The target is a cutinase family protein from Mycobacterium avium.

Target sequence: SPPPADGANDARDHIAEMVDRCPSTRLVLGGFSQGAAAVSMLAGVPPVGQRIGNFGSAPPLDPGLASKIAAVAVFGNPGNRFNTPLSTTGAFAGRAIDLCSDGDPVCVVGGRDRDAHHVYEDPPYPAQAAGFIAGRV

Starting nanobody (the binder), numbered sequentially like the target rather than by an antibody scheme: QVQLVESGGGLVQAEGSLRLSCLVSGDTSMDHTLGWYRQAPGKQREFVARISGEGSTFYADSVRGRFTISKDNSKKTLYLQMGSLQPEDTAVYYCRLPSEDGYWGQGTQVTVSS

Co-folded model of the target and the binder:
């Protein structure tokens, strides 16, 4: 897959276009795994601490665009291993839900169950994300 | 190379019970998340239950209290004990090892008559 920075830049361009066409729009962002890393970049949060690796680097959303994001839902967010979950860190703090399954090595320090990274399509995660989003749009 | 083979399906009367088994073979331990899914005719496959490598369980609302997922690590077997069965539980039941590649069994038919 392309690096998360490419995803962040594509999302930024799309958000800007949507807001330009519909200034009163309320947007929801989502991301799984590398997609969560892309959303972290938009929030101004390095997705793997200070390391860049093969993730790349992308600037955060301008504050005007960030204010149009009503809710964020991320799953398997690598930033959790660096104590930077989007629920409490960056531009979306207080309006993001950051879901990490038990044992998922991507988001749990010391996690060893790589299959745990692949259960986010199953309950309870979609309902938790949908419930969180519904309270904010 | 992981293979999953379900067994134990059949025809059962409403309110009855049935125990499904899933033999996990190949190069793996039972320290994985494993799950049961089901698909009724004409419907999308849906989640039934999951057990983590550590033994923690989670159930779909529709089966909580009636079904019990378990595993026997020494026999490399995943189980689903199904109780208080209803016609709505009629489906092909699949076990799954959710990984990037996603391994599925071929399924076992459960038919609940009224």
């Amino acid at each position: 897959s392309p690096p998360p920075a490419d995803g962040a830049n594509d999302a930024r361009d799309h958000i800007a276009e949507m807001v330009d066409r519909c200034p009163s729009t309320r947007l929801v962002l989502g991301g799984f795994s590398q997609g969560a890393a892309a959303v972290s970049m938009l929030a101004g949060v390095p997705p793997v601490g200070q390391r860049i690796g093969n993730f790349g680097s992308a600037p955060p959303l301008d504050p005007g665009l960030a204010s149009k994001i009503a809710a964020v839902a991320v799953f398997g967010n690598p930033g959790n291993r660096f104590n930077t979950p989007l629920s409490t860190t960056g531009a979306f703090a207080g309006r993001a839900i950051d879901l990490c399954s038990d044992g998922d090595p991507v988001c749990v320090v010391g996690g060893r169950d790589r299959d745990a990274h692949h259960v986010y399509e199953d309950p309870p995660y979609p309902a938790q994300a949908a419930g969180f989003i519904a309270g904010r749009v | 190379q992981v293979q999953l083979v379900e067994s134990g399906g059949g025809l059962v009367q409403a309110e009855g019970s049935l125990r499904l088994s899933c033999l996990v073979s190949g190069d793996t331990s039972m320290d994985h998340t494993l799950g049961w899914y089901r698909q009724a005719p004409g419907k999308q496959r849906e989640f039934v239950a999951r057990i983590s490598g550590e033994g923690s369980t989670f159930y779909a609302d529709s089966v909580r209290g009636r079904f019990t997922i378990s595993k026997d690590n020494s026999k490399k077997t995943l189980y689903l004990q199904m109780g208080s069965l209803q016609p709505e539980d009629t489906a092909v039941y699949y076990c799954r090892l959710p990984s990037e590649d996603g391994y599925w069994g071929q399924g076992t038919q459960v038919t609940v008559s009224s």

All structures and binding outcomes described here come from computation, not from experiment.

## Candidate 1: positions 50 and 53

The swaps R50K and G53S, both in CDR2, are predicted to weaken binding relative to the starting design, our reference. There, the binder's Arg50 rests against target Val119 and hydrogen-bonds to the backbone of Pro123, while binder Gly53 grazes target Asp113. Lysine keeps the charge but lacks arginine's reach and flat guanidinium group, which may matter here. The candidate cannot be placed reliably on the target, so its contacts are unknown.

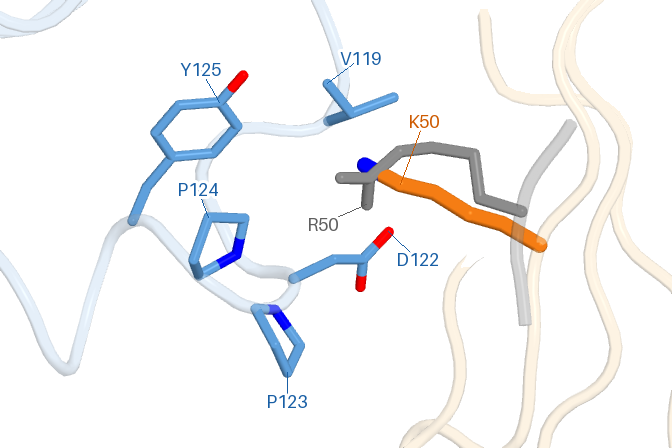
R50K near target Val119 and Pro123, with the old side chain gray, the new one orange and target residues blue. Each close-up shows one of several predicted models, with close polar atoms joined by dashes; the text counts only contacts that most of the models share.

## Candidate 2: positions 33 and 58

With T33A in CDR1 and F58S in CDR2, the binder is predicted to bind far worse. Its Thr33 hydrogen-bonds to target Asp113, and its Phe58 lies against target Pro123 and Pro124. Alanine has no hydroxyl, and serine cannot cover proline rings as an aromatic group does. Either loss could explain why no dependable complex emerges.

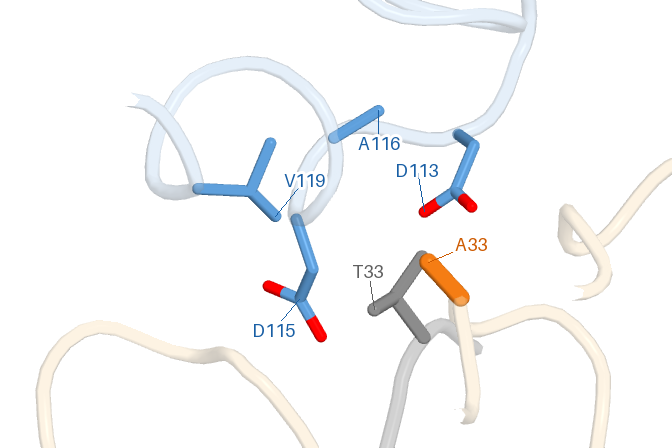
T33A beside target Asp113, Asp115 and Ala116.

## Candidate 3: positions 33 and 99

Combining T33F with S99Y in CDR3 is predicted to diminish binding sharply. Phenylalanine cannot supply the hydroxyl that binder Thr33 offers target Asp113, and tyrosine adds a large ring where binder Ser99 only skims target Asp115 and His118. Crowding is plausible, but the binding geometry is too uncertain to show it.

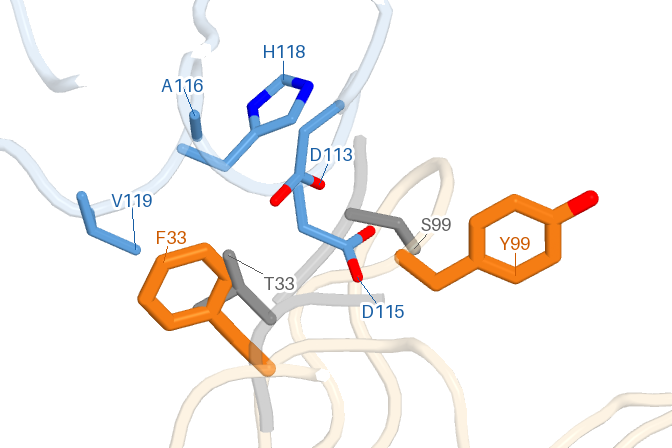
T33F and S99Y with target Asp113, Asp115 and His118.

## Candidate 4: positions 98 and 99

After the CDR3 swaps P98N and S99Q, the modelled interaction gets weaker, and the binder's placement is unresolved. In the reference, binder Pro98 meets target Val119. Asparagine is more polar and more flexible than proline, so it may suit this nonpolar contact less well, though the longer side chain at binder position 99 could also contribute.

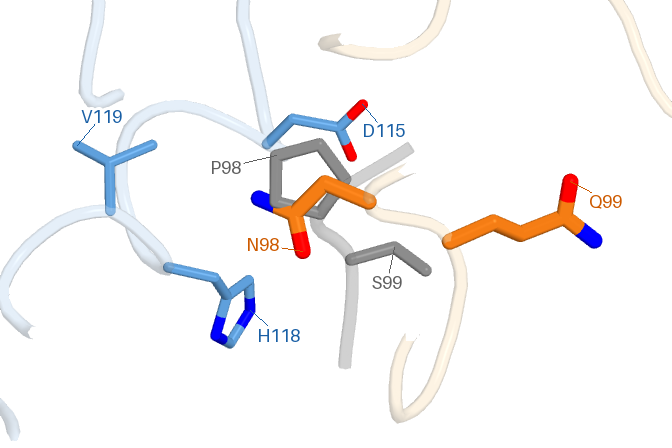
P98N and S99Q near target Asp115, His118 and Val119.

## Candidate 5: positions 50 and 99

A binder carrying R50Q and S99N is much less likely to bind, by the model. Again no trustworthy arrangement is found. Glutamine is neutral and shorter than the binder's Arg50, and may fail to span target Val119 and the Pro123 backbone. The accompanying swap prevents us from assigning the loss to position 50 alone.

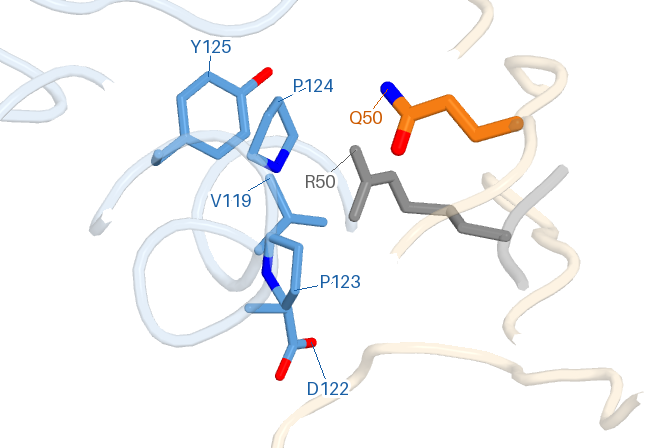
R50Q alongside target Val119, Asp122 and Pro123.

## Candidate 6: positions 33 and 99

T33L and S99F together are predicted to weaken binding greatly, leaving no clear docking position. Both replace a small hydroxyl-bearing side chain with a larger hydrocarbon, close to target Asp113 and Asp115. Carboxylates are costly to bury without hydrogen-bond partners, so this patch probably suits small polar residues better.

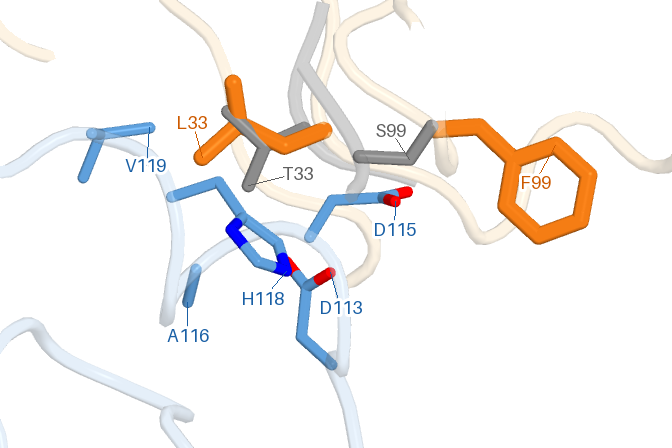
T33L and S99F facing target Asp113, Asp115 and His118.

## Candidate 7: positions 29 and 58

S29G and F58Y leave predicted binding essentially unchanged. Binder position 29, in CDR1, has no lasting target contact as either residue. Binder Tyr58 covers target Pro123 and Pro124 just as phenylalanine does, suggesting that the ring is the useful feature. The starting design remains the reference.

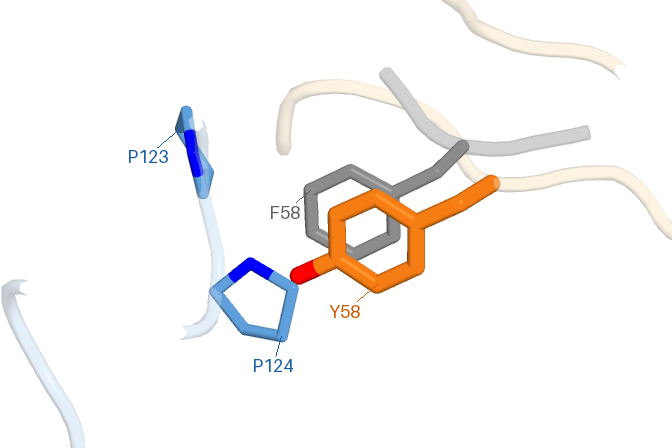
F58Y against target Pro123 and Pro124.

## Candidate 8: positions 52 and 56

The CDR2 swaps S52Y and S56Y are predicted to boost binding. Binder Ser52 makes no persistent contact, whereas Tyr52 reaches target Asp102 and Ala116 and hydrogen-bonds to target Tyr125. At binder position 56, a glancing contact with Asp102 becomes closer packing. The larger side chains appear to fill unused space, and this candidate becomes the reference with both swaps.

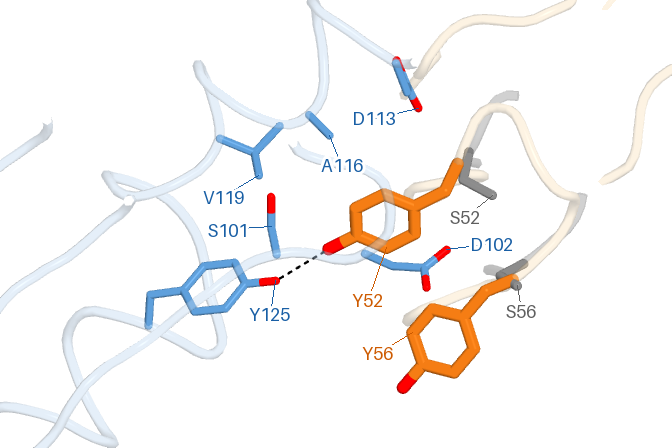
S52Y and S56Y among target Asp102, Ala116 and Tyr125.

## Candidate 9: positions 52 and 54

With Y52S and E54Q, the binder is predicted to bind worse than the new reference. Its Ser52 just brushes target Asp113, giving up the tyrosine's packing and hydrogen bond, and its Ser99 loses a backbone hydrogen bond to target Asp115. Binder Gln54 removes a negative charge near target Asp102, which ought to help, so the missing tyrosine is the likelier cause.

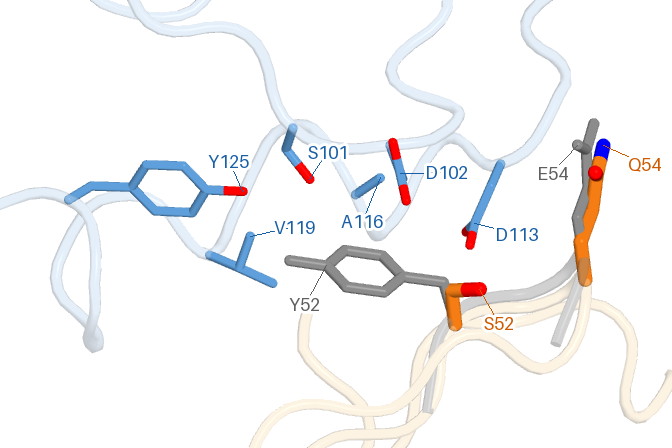
Y52S and E54Q near target Asp102, Asp113 and Tyr125.

## Candidate 10: positions 32 and 56

H32G in CDR1, together with Y56S, is predicted to strengthen binding. The restored binder Ser56 hydrogen-bonds to target Asp102, perhaps a better match for a carboxylate than tyrosine's packing. Binder Gly32 gives up histidine's packing against target Asp115, retaining only light contact with it and Asp113. Binder Ser99 also loses its backbone bond to Asp115, so the contacts only partly explain the gain. The reference now carries Gly32, Tyr52 and Ser56.

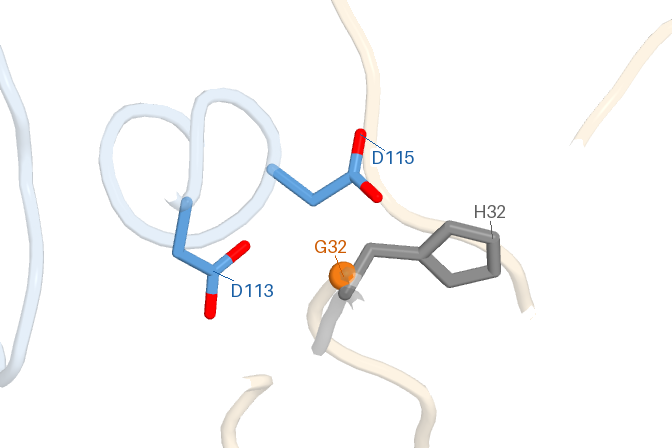
H32G next to target Asp113 and Asp115.

## Candidate 11: positions 52 and 99

The modelled interaction gets much weaker with Y52R and S99D. Binder Arg52 hydrogen-bonds to target Ser101, Tyr125 and the Asp102 backbone, but loses contact with Ala116. Binder Asp99 forms a salt bridge with target Arg114 and meets His118, yet sits near the like-charged Asp115.

Binder Pro98 gains packing on Asp115, but three contacts from binder to target disappear: Thr33 with Asp115, Arg50 with Val119, and the Gly53 backbone bond to Asp113. Repulsion and a disturbed fit may outweigh the new polar bonds.

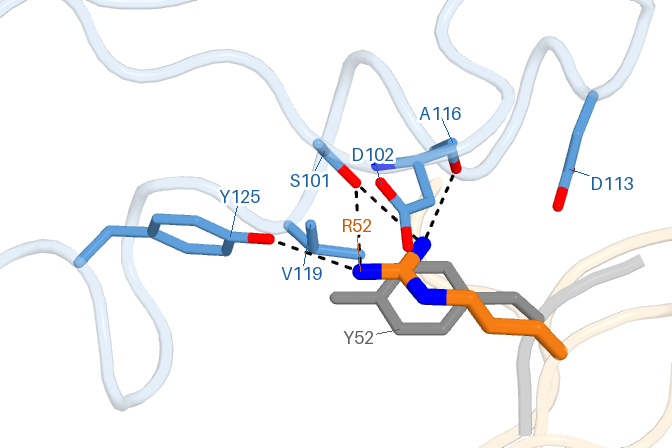
Y52R with target Ser101, Asp102 and Tyr125.

## Candidate 12: positions 32 and 58

Pairing G32R with F58Y makes little difference to predicted binding. Binder Arg32 packs against target Asp115 and forms a salt bridge with it, and the binder's Thr33 backbone gains a bond to the same residue. Binder Tyr58 again covers the target's two prolines. The cost of desolvating charges may offset the new bonds, and neither swap is kept.

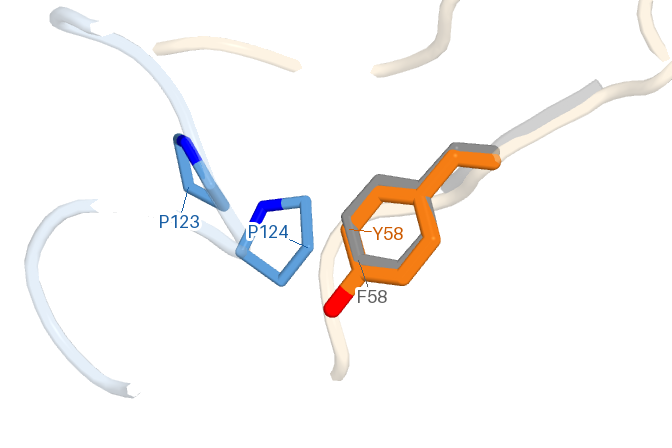
F58Y beside target Pro123 and Pro124.

## Candidate 13: positions 52 and 98

Y52S and P98F are predicted to diminish binding substantially. Binder Ser52 again forfeits the tyrosine's contacts with target Asp102, Ala116 and Tyr125. Binder Phe98 keeps target Val119 but trades His118 for Asp115, and the backbone bond of binder Thr33 moves from target Asp113 to Asp115. The bulky ring may shift the fit, compounding the loss of Tyr52.

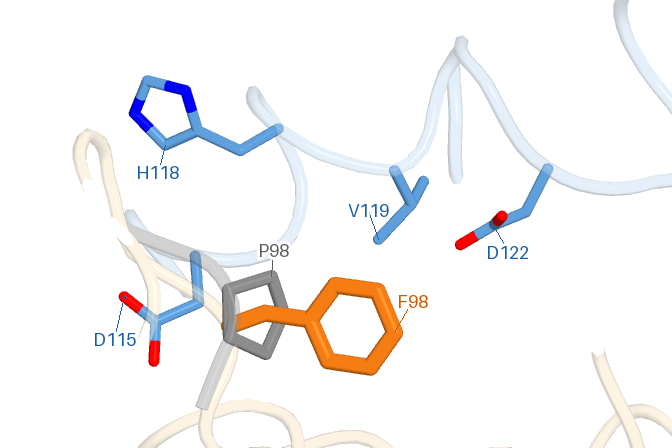
P98F near target Asp115, His118 and Val119.

## Candidate 14: positions 54 and 100

With E54Q and the CDR3 swap E100L, the binder is predicted to bind better. Binder position 54 has no stable target contact before or after, and Leu100 loses the glutamate's packing against target His118. The gains lie next door: binder Pro98 now meets target Asp115, and binder Ser99 hydrogen-bonds to it through both backbone and side chain. Removing two negative charges may ease the approach to this acidic surface, although the swaps' contributions cannot be separated. Both enter the reference.

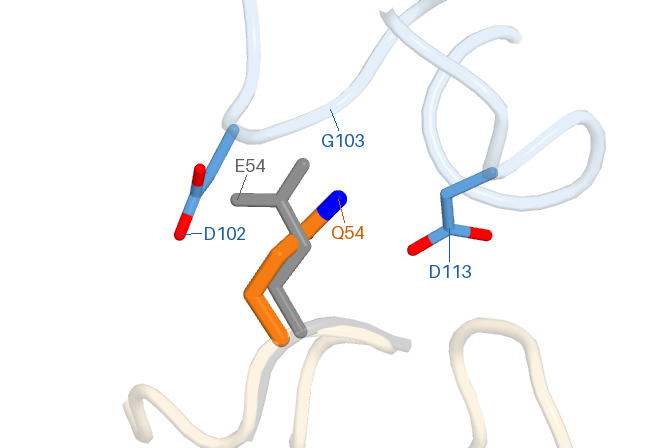
E54Q in the vicinity of target Asp102, Gly103 and Asp113.

## Candidate 15: positions 33 and 53

T33G and G53D make the binder far less likely to bind, by the model, and no convincing complex forms. In the reference, binder Thr33 bonds to target Asp113 through side chain and backbone and packs against Asp115, while the binder's Gly53 backbone also bonds to Asp113. Removing the hydroxyl and bringing in another carboxylate probably disrupts this network.

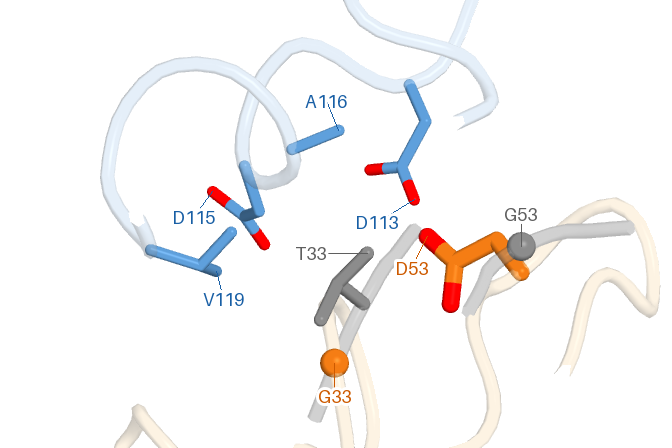
T33G and G53D around target Asp113 and Asp115.

## The resulting design

Candidate 14 is the best overall, differing from the start by H32G, S52Y, E54Q and E100L. It is predicted to bind far better than the starting nanobody, with a confidently modelled interface.

Final sequence: QVQLVESGGGLVQAEGSLRLSCLVSGDTSMDGTLGWYRQAPGKQREFVARIYGQGSTFYADSVRGRFTISKDNSKKTLYLQMGSLQPEDTAVYYCRLPSLDGYWGQGTQVTVSS

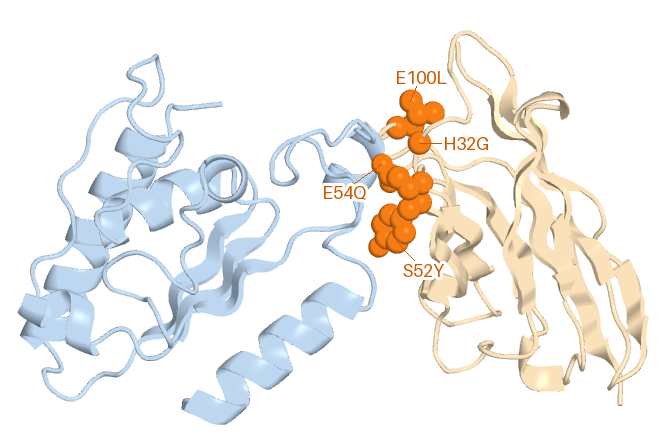
The whole final complex, with the target pale blue, the binder pale orange and side chains that differ from the start as orange spheres.

The predictions favor small, neutral hydrogen-bond donors opposite the target's aspartates: binder Thr33 and the Gly53 backbone for Asp113, Ser99 for Asp115, and Ser56 for Asp102. They also favor tyrosine at binder position 52, long enough to pack against target Asp102 and bond to Tyr125.

The rest of the modelled interface depends largely on packing. Compact binder Pro98 fits against target Asp115, His118 and Val119, while binder Arg50 spans Val119 and the Pro123 backbone. An aromatic ring at binder position 58, either phenylalanine or tyrosine, covers target Pro123 and Pro124. In the binder's framework, Tyr37 bonds to target Asp122 and Phe47 lies against Asp122 and Pro123, though neither was varied.

Since every swap was tested with a partner, the cautions are inferences. The predictions disfavor replacing binder Thr33, Arg50, Tyr52 or Pro98, enlarging Gly53 or Ser99, and placing negative charge near the target's aspartates. An added salt bridge is not, in itself, enough to improve predicted binding.